The target, an EspG family protein from Micromonospora: MSGWVDVYQRADGRIYVSSHSRVVNGPLVVNGWCRVVAPEATDGEVGSLVQEGLRVGEEPMRGISAEDVKELLRPLLKLAGVRSFAALARGTRAVGVERDESGSYVIVSTENRGVRTGFLFTDEKVTVPANSAVEEVGRAVRRGLGDSSIVATADQR

The starting binder, a nanobody of 119 residues: EVQLLESGGGLVQPGGSLRLSCAASGRINRFLSMAWFRQAPGKERELVSEILNGGSKDYADSVKGRFTISRDNSKNTLYLQMNSLKPEDTAVYYCNAYVRRGAAGDNYWGQGTLVTVSS

A model of the two together, with the target as the first chain:
């Protein structure tokens, strides 16, 4: 089963990595695993967290309710020091990361349309071959974050 | 709000083929994933195949090698090509889209299309 990782770069430059797992016979959802690195973290440090998050996300989950999903998001909110995902999202760039059947990483950029619309994926992708050095993964993530955008929408209050 | 409408179901003989389509009201290149699920009478709904935003595909073991998921972003349509159909593939097939909206993603479901594989 494929995992998914969200990577958030907040306005202060800190980077958050949040893992997702498939619910058996259900969708991909947050699984509670998340990490943060400083703005000056190396490409290798970023790449390592993405690889670990994808590995954790390979384990499917069972019996996950909508209330459980809210609790599984709480570690990310606590790590970022915010009370809601809306607060996390303000001023934030994001990418999604998946692995394909060959083991290649695909990094997909987003457009942050504000708290009501959320992060919308774009057609901008970066692909990293399966056997690439971990630094290449981290570099691709940073490139994808750079290709992502933030639309200054009025209502994030 | 995303609306999903399936089509292409029908009655087919074992060994036959069908192609299911799912037209979405929103731009599907913006979804985290789209998927096909199926539910046979008296059974729980099960995942048949999923395609992630970046293009990664996954298949249930029972359909691997026979079914192919694909999408056309310009037409906002998801497809399921079903080959070498077997009686156990008989089910209502549902289109699903998973849209990330922060804390909890939203799942959207179509009404389903019936596939019957019978002699």
């Amino acid at each position: 089963m494929s995992g998914w990782v969200d990577v958030y770069q907040r306005a202060d430059g800190r980077i958050y990595v949040s893992s997702h797992s498939r619910v058996v016979n259900g969708p991909l959802v947050v699984n509670g695993w998340c990490r943060v690195v400083a703005p000056e973290a190396t490409d290798g440090e970023v790449g390592s967290l993405v690889q670990e998050g994808l590995r954790v996300g390979e384990e499917p989950m069972r019996g996950i309710s909508a209330e459980d999903v809210k609790e599984l998001l709480r570690p990310l909110l606590k790590l970022a020091g915010v009370r809601s995902f809306a607060a996390l999202a303000r001023g934030t760039r994001a990418v999604g990361v998946e692995r394909d059947e060959s083991g290649s990483y695909v990094i997909v950029s987003t457009e942050n349309r504000g708290v009501r619309t959320g992060f919308l994926f774009t057609d901008e992708k970066v692909t990293v071959p399966a056997n690439s050095a971990v630094e290449e993964v981290g570099r691709a993530v940073r490139r994808g974050l750079g290709d992502s955008s933030i639309v200054a929408t009025a209502d994030q209050r | 709000e995303v609306q999903l409408l399936e089509s292409g179901g029908g009655l087919v003989q074992p060994g036959g083929s069908l192609r299911l389509s799912c037209a979405a009201s929103g731009r599907i290149n913006r979804f985290l994933s789209m998927a096909w699920f199926r539910q046979a009478p008296g059974k729980e709904r099960e995942l048949v195949s999923e395609i992630l935003n970046g293009g990664s595909k996954d298949y249930a073991d029972s359909v691997k090698g026979r079914f192919t998921i694909s999408r056309d972003n310009s037409k906002n349509t998801l497809y399921l090509q079903m080959n070498s159909l077997k009686p156990e593939d008989t089910a209502v097939y549902y289109c699903n889209a998973y849209v990330r909206r922060g804390a909890a993603g939203d799942n959207y479901w179509g009404q389903g299309t019936l596939v019957t594989v019978s002699s």

The site lay mainly on the target's strands, where a nonpolar patch of Trp4, Leu28 and Phe121 met the binder's CDR1 and CDR2 loops. Around it, the target's Asp6, Arg22 and Glu98 offered charged partners, while its helical residues Leu73 and Phe85 met CDR3. Numbering is sequential along each chain and follows no antibody scheme. All structures, and every gain, loss or neutral effect, were computed rather than measured.

Each design was built on the best one so far, called the baseline.

## Design 1: position 54

In CDR2, Gly54 was mutated to Ile. The glycine backbone had hydrogen-bonded to the target's Glu98.

The mutation was predicted to diminish binding sharply and was dropped. The binder could no longer be placed reliably, so its contacts were unknown. A branched side chain may have crowded the site or disfavored a backbone shape that glycine adopts easily.

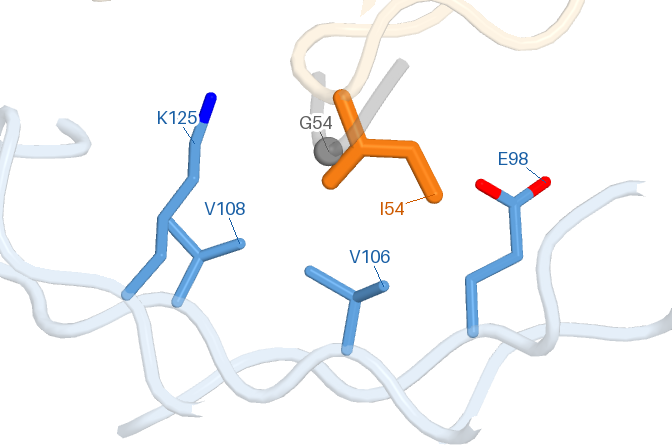
Gly54 to Ile, with the old residue in gray, the new in orange, and the target's Glu98, Val106, Val108 and Lys125 in blue. Here and below, any dashes link polar atoms that lie close in one sampled model; only those that persist from model to model count as bonds in the text.

## Design 2: position 107

Asn107, a CDR3 residue resting against the target's Pro27, was changed to Gln.

The modelled interface improved, and this became the baseline. Gln107 still met Pro27, while the binder's Asp58 gained contact with target Ser2 and its Ser56 lost a hydrogen bond to target Arg99. The longer side chain may have fitted the proline ring better, though the contacts gave no clear explanation.

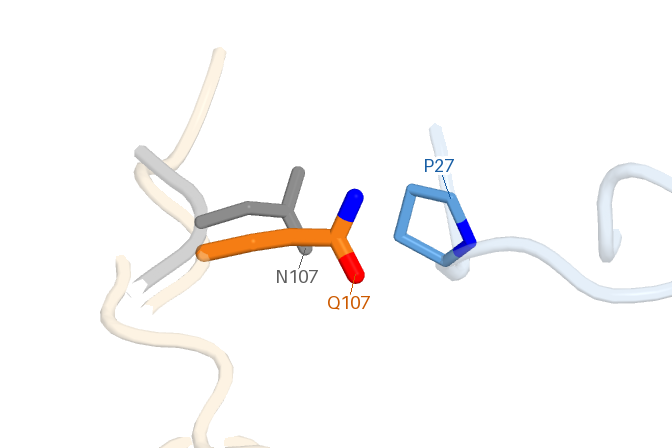
Asn107 to Gln beside the target's Pro27.

## Design 3: position 31

The mutation Phe31 to Leu altered a CDR1 residue that only grazed the target's Phe121.

The modelled interface deteriorated, so Phe31 stayed. Leucine made equally little contact, but its neighbors rearranged: the binder's Asn29 and Arg30 lost hydrogen bonds to target Asp123 and Phe121, and gained contacts with Leu120 and Thr117, respectively. The aromatic ring probably helped shape the loop.

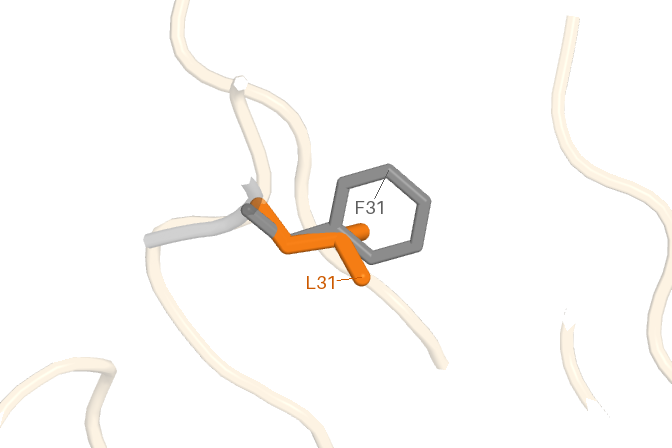
Phe31 to Leu, with no target residue near enough to be drawn.

## Design 4: positions 30 and 100

Arg30 to Trp in CDR1 was paired with Arg100 to Asn in CDR3. Arg30 had touched the target's Leu120 and hydrogen-bonded to its Phe121 backbone, close to the positive charge of its Arg113. Arg100 had formed a salt bridge with target Asp6.

The pair was predicted to diminish binding and was not kept. Trp30 still engaged Leu120 and Phe121, while Asn100 hydrogen-bonded to target Asp6, Tyr8 and Phe119. Neutral hydrogen bonds may not have repaid the lost charge pair, but either mutation could have been responsible.

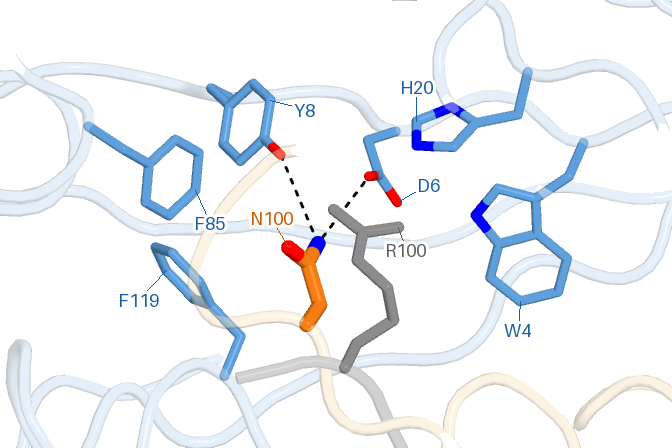
Arg100 to Asn among target residues including Asp6, Tyr8, Phe85 and Phe119.

## Design 5: position 103

In CDR3, Ala103 was mutated to Met. Its methyl group had nestled against the target's Leu73 and Phe85.

The modelled interface deteriorated greatly, and alanine was retained. Despite its size, methionine hardly reached either partner. The binder's Arg30 and Ser56 also lost hydrogen bonds to target Phe121 and Glu98. The longer side chain probably did not fit, displacing the loop.

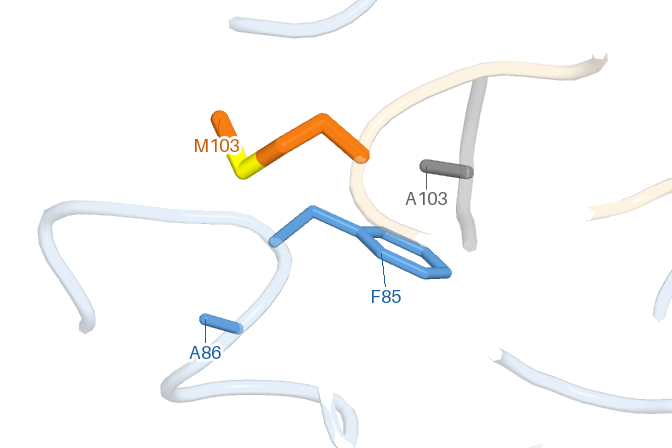
Ala103 to Met near the target's Phe85 and Ala86, with the old binder laid onto the new pose.

## Design 6: position 30

Arg30 to Trp was now made alone, replacing the residue that contacted the target's Leu120 and Phe121 near its Arg113.

This was predicted to diminish binding, and the baseline stood. Tryptophan kept both partners and removed the like-charge pairing, but the binder's Ser56 and Asp58 lost hydrogen bonds to target Glu98 and Ser2. The bulky ring may have disturbed how the binder sat. Because this mutation was costly alone, the loss in design 4 could not be assigned to Asn100.

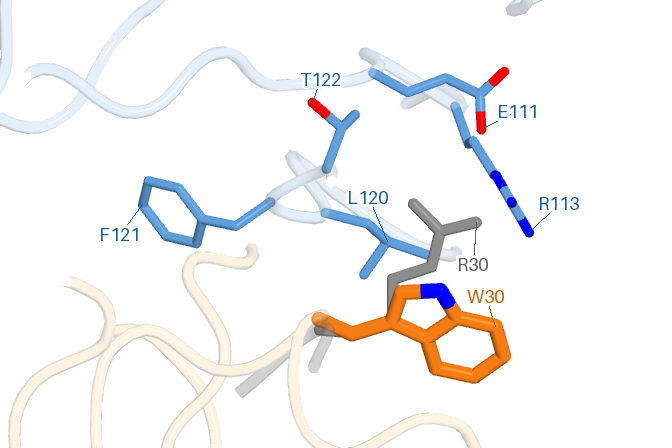
Arg30 to Trp near the target's Glu111, Arg113, Leu120 and Phe121.

## Design 7: positions 54, 56 and 104

This design combined Gly54 to Thr and Ser56 to Trp in CDR2 with Ala104 to Ser in CDR3. Gly54 and Ser56 had hydrogen-bonded to the target's Glu98, Ser56 had also touched its Asp100, and Ala104 had brushed its Val69.

Predicted binding diminished steeply, and all three were discarded. No reliable binding pose emerged. As in design 1, a branched residue had replaced Gly54, suggesting a shared cause, although exchanging the Ser56 hydroxyl for a large ring could also have mattered.

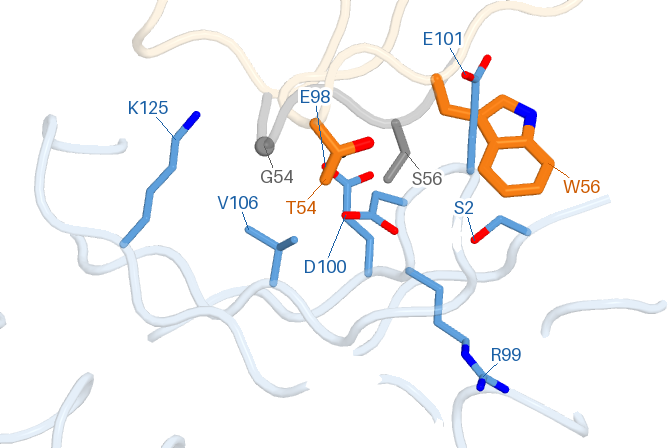
Ser56 to Trp and Gly54 to Thr near the target's Glu98, Arg99, Asp100 and Lys125.

## Design 8: positions 32, 53 and 103

Each CDR received a mutation: Leu32 to Tyr, Asn53 to Ala and Ala103 to Gly. Leu32 and Asn53 had covered the target's Trp4 and Phe121, with the Asn53 backbone also bonding to its Glu98. Ala103 had met target Leu73 and Phe85.

The modelled interface was essentially unchanged in quality, and the baseline remained. Tyr32 added target Leu28, Ala53 kept both aromatic partners, and Gly103 nearly lost contact. Gains and losses may have cancelled.

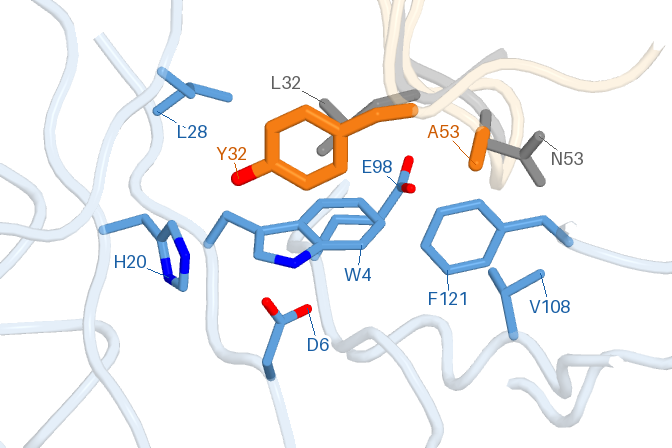
Asn53 to Ala and Leu32 to Tyr with the target's Trp4, His20, Leu28 and Phe121.

## Design 9: positions 30, 31 and 55

Arg30 to Asn and Phe31 to Leu in CDR1 accompanied Gly55 to Asn in CDR2. Arg30 had engaged the target's Leu120 and Phe121, whereas Phe31 and Gly55 had only skimmed its Phe121 and Glu98, respectively.

The combination was predicted to diminish binding severely and was set aside. Asn30 bonded instead to the backbone of target Thr117, Leu31 and Asn55 remained marginal, and the binder's Asn29 lost its bond to target Asp123. The rearrangement resembled design 3, so Leu31 probably contributed, with the other mutations perhaps deepening the loss.

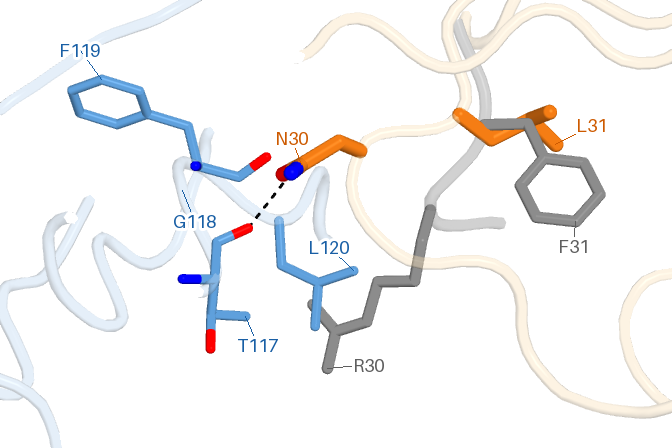
Arg30 to Asn and Phe31 to Leu beside target residues Thr117 to Leu120, with the old binder laid onto the new pose.

## Design 10: positions 53, 57 and 98

The mutations were Asn53 to Ala and Lys57 to Thr in CDR2, and Tyr98 to Val in CDR3. Asn53 had contacted the target's Trp4, Phe121 and Glu98, and Lys57 had grazed its Ser2 and Glu101. Tyr98 had lain against target Pro27 and Leu28, hydrogen-bonding to the latter's backbone.

Together they were predicted to boost binding, and all three entered the baseline. Ala53 kept the aromatic contacts, Thr57 had no stable partner, and Val98 scarcely reached the target. The binder shifted, bringing its Arg27 onto target Leu120 and its Asn29 into a backbone hydrogen bond with target Phe121. Smaller side chains may have allowed better seating, though none could be credited individually.

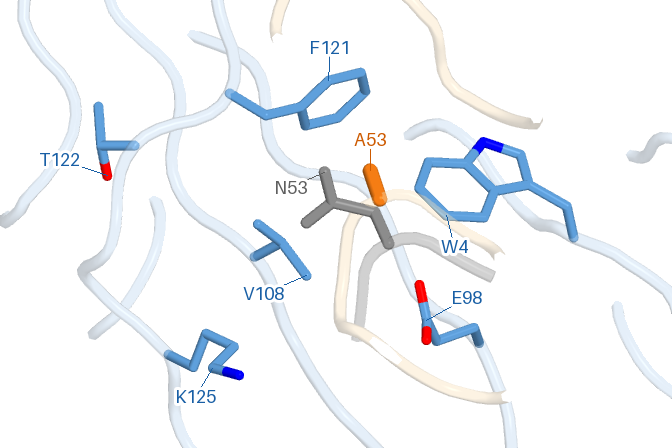
Asn53 to Ala near the target's Trp4, Glu98, Val108 and Phe121.

## Design 11: positions 53 and 58

Within CDR2, Ala53 was mutated to Ser and Asp58 to Tyr. Ala53 had touched the target's Trp4 and Phe121, and Asp58 its Met1.

The modelled interface deteriorated, and neither mutation was kept. Ser53 lost Trp4, while Tyr58 found no partner beyond Met1. The binder moved again, giving up the new contacts of its Arg27 and Asn29. Undoing that seating was a plausible cause.

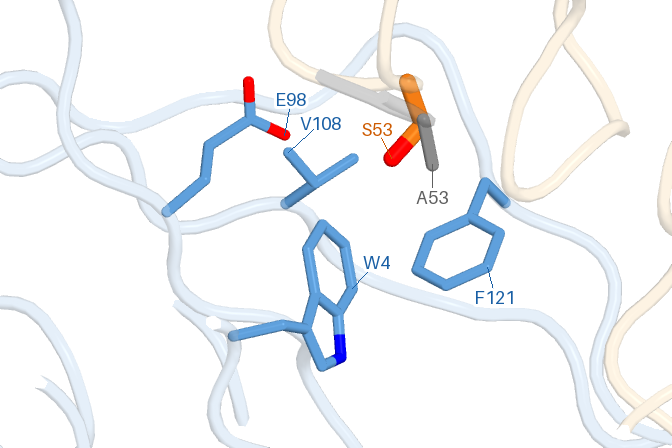
Ala53 to Ser with the target's Trp4, Glu98, Val108 and Phe121.

## Design 12: position 101

Arg101 of CDR3, in glancing contact with the target's Phe85, was changed to Lys.

Predicted binding held about level, and arginine stayed. Lysine only brushed target Phe85, Val115 and Arg116. Preserving the charge at such a peripheral position probably left little to gain or lose.

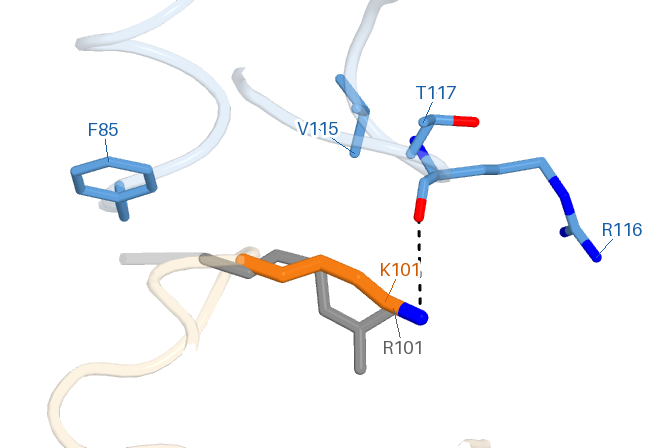
Arg101 to Lys near the target's Phe85, Val115, Arg116 and Thr117.

## Design 13: positions 29 and 102

Asn29 to Asp in CDR1 was combined with Gly102 to Phe in CDR3. Asn29 had rested on the target's Leu120 and hydrogen-bonded to its Phe121 backbone. Gly102 had hardly met target Phe85.

The modelled interface deteriorated markedly, leaving the baseline in place. In a shifted pose, Asp29 lost those contacts and lay near target Asp123, while Phe102 gained no firm packing. Repulsion between the carboxylates was a likely contributor, but the added ring could also have strained CDR3.

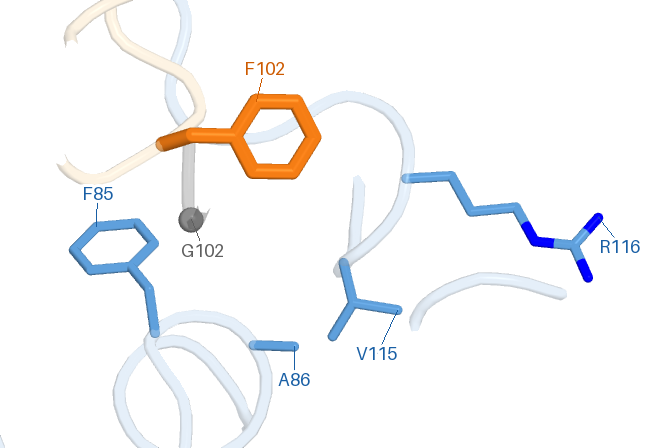
Gly102 to Phe near the target's Phe85, Ala86, Val115 and Arg116.

## Design 14: positions 32 and 99

Leu32 to Tyr in CDR1 was combined with Val99 to Asp in CDR3. Leu32 had covered the target's Trp4, Leu28 and Phe121, while Val99 had no lasting target contact.

The pair was predicted to boost binding and became the baseline. Tyr32 kept those partners, reached target His20 and hydrogen-bonded to the Leu28 backbone. The binder's Ser33 and Glu44 also gained contacts with target Leu28 and Asn25. Tyrosine plausibly suited a nonpolar patch with an accessible backbone group. Asp99 made no steady contact, but an indirect contribution could not be excluded.

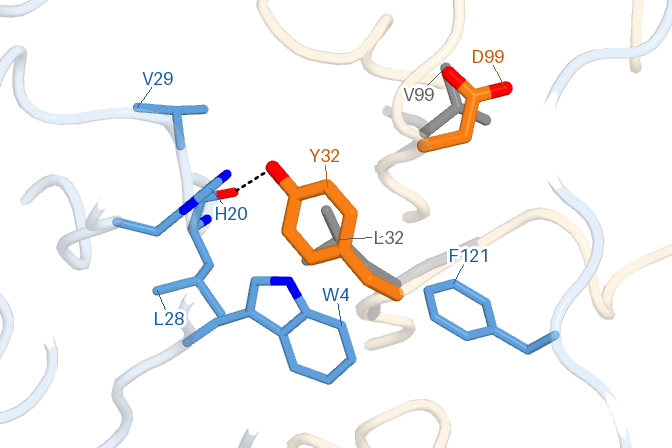
Leu32 to Tyr and Val99 to Asp with the target's Trp4, His20, Leu28 and Phe121.

## Design 15: positions 52 and 58

In CDR2, Leu52 was mutated to His and Asp58 to Asn. Leu52 had leaned on the target's Trp4 and Glu98, and Asp58 had only skimmed its Met1 and Ser2.

Binding was predicted to diminish greatly, and both mutations were dropped. His52 added contacts with target Met1 and Leu28 and a hydrogen bond to Glu98, and Asn58 met Met1. However, the binder's Ser33 and Glu44 lost their new contacts, and its Ser56 packed less against Glu98. Burying a polar ring in place of leucine may have cost more than the added contacts returned.

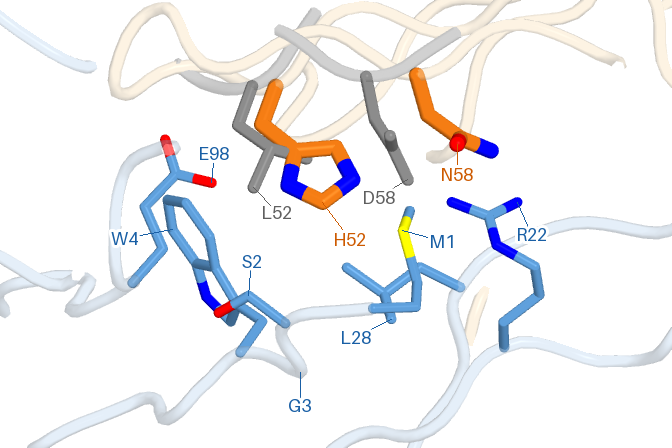
Leu52 to His and Asp58 to Asn near the target's Met1, Trp4, Leu28 and Glu98.

## What the predictions favored

Design 14 was the best overall, with predicted binding far better than at the start and a confidently modelled interface. It carried Leu32 to Tyr, Asn53 to Ala, Lys57 to Thr, Tyr98 to Val, Val99 to Asp and Asn107 to Gln.

Its sequence: EVQLLESGGGLVQPGGSLRLSCAASGRINRFYSMAWFRQAPGKERELVSEILAGGSTDYADSVKGRFTISRDNSKNTLYLQMNSLKPEDTAVYYCNAVDRRGAAGDQYWGQGTLVTVSS

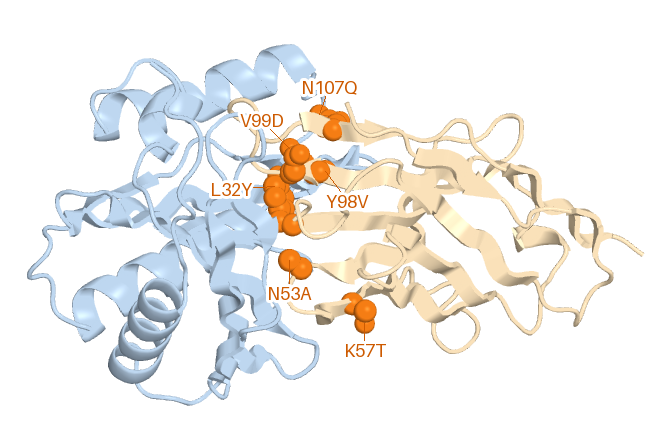
The final complex, with the target in pale blue, the binder in pale orange and side chains that differ from the start as orange spheres.

The predictions favored covering the target's Trp4, Leu28 and Phe121 patch with an aromatic, hydrogen-bonding Tyr32, a nonpolar Leu52 and a small Ala53. Beside these, the binder's compact Gly54, Gly55 and Ser56 presented their backbones to target Glu98.

Around that center, the binder's Glu50 and Arg100 paired with the opposite charges of target Arg22 and Asp6. Its neutral Asn29 bonded to the target's Phe121 backbone, and its framework residues Phe37, Glu44 and Arg45 held target Asn25. Gln107, against target Pro27, was the only retained mutation tested alone.

The predictions disfavored branched residues at binder position 54, Met at 103, Trp at 30 and Leu in place of Phe31. With less certainty, because they came in combinations, they also disfavored a negative charge at 29, a polar ring at 52 and bulk at 56. Larger side chains and extra contacts were best avoided wherever they unsettled the loops already seated on the target.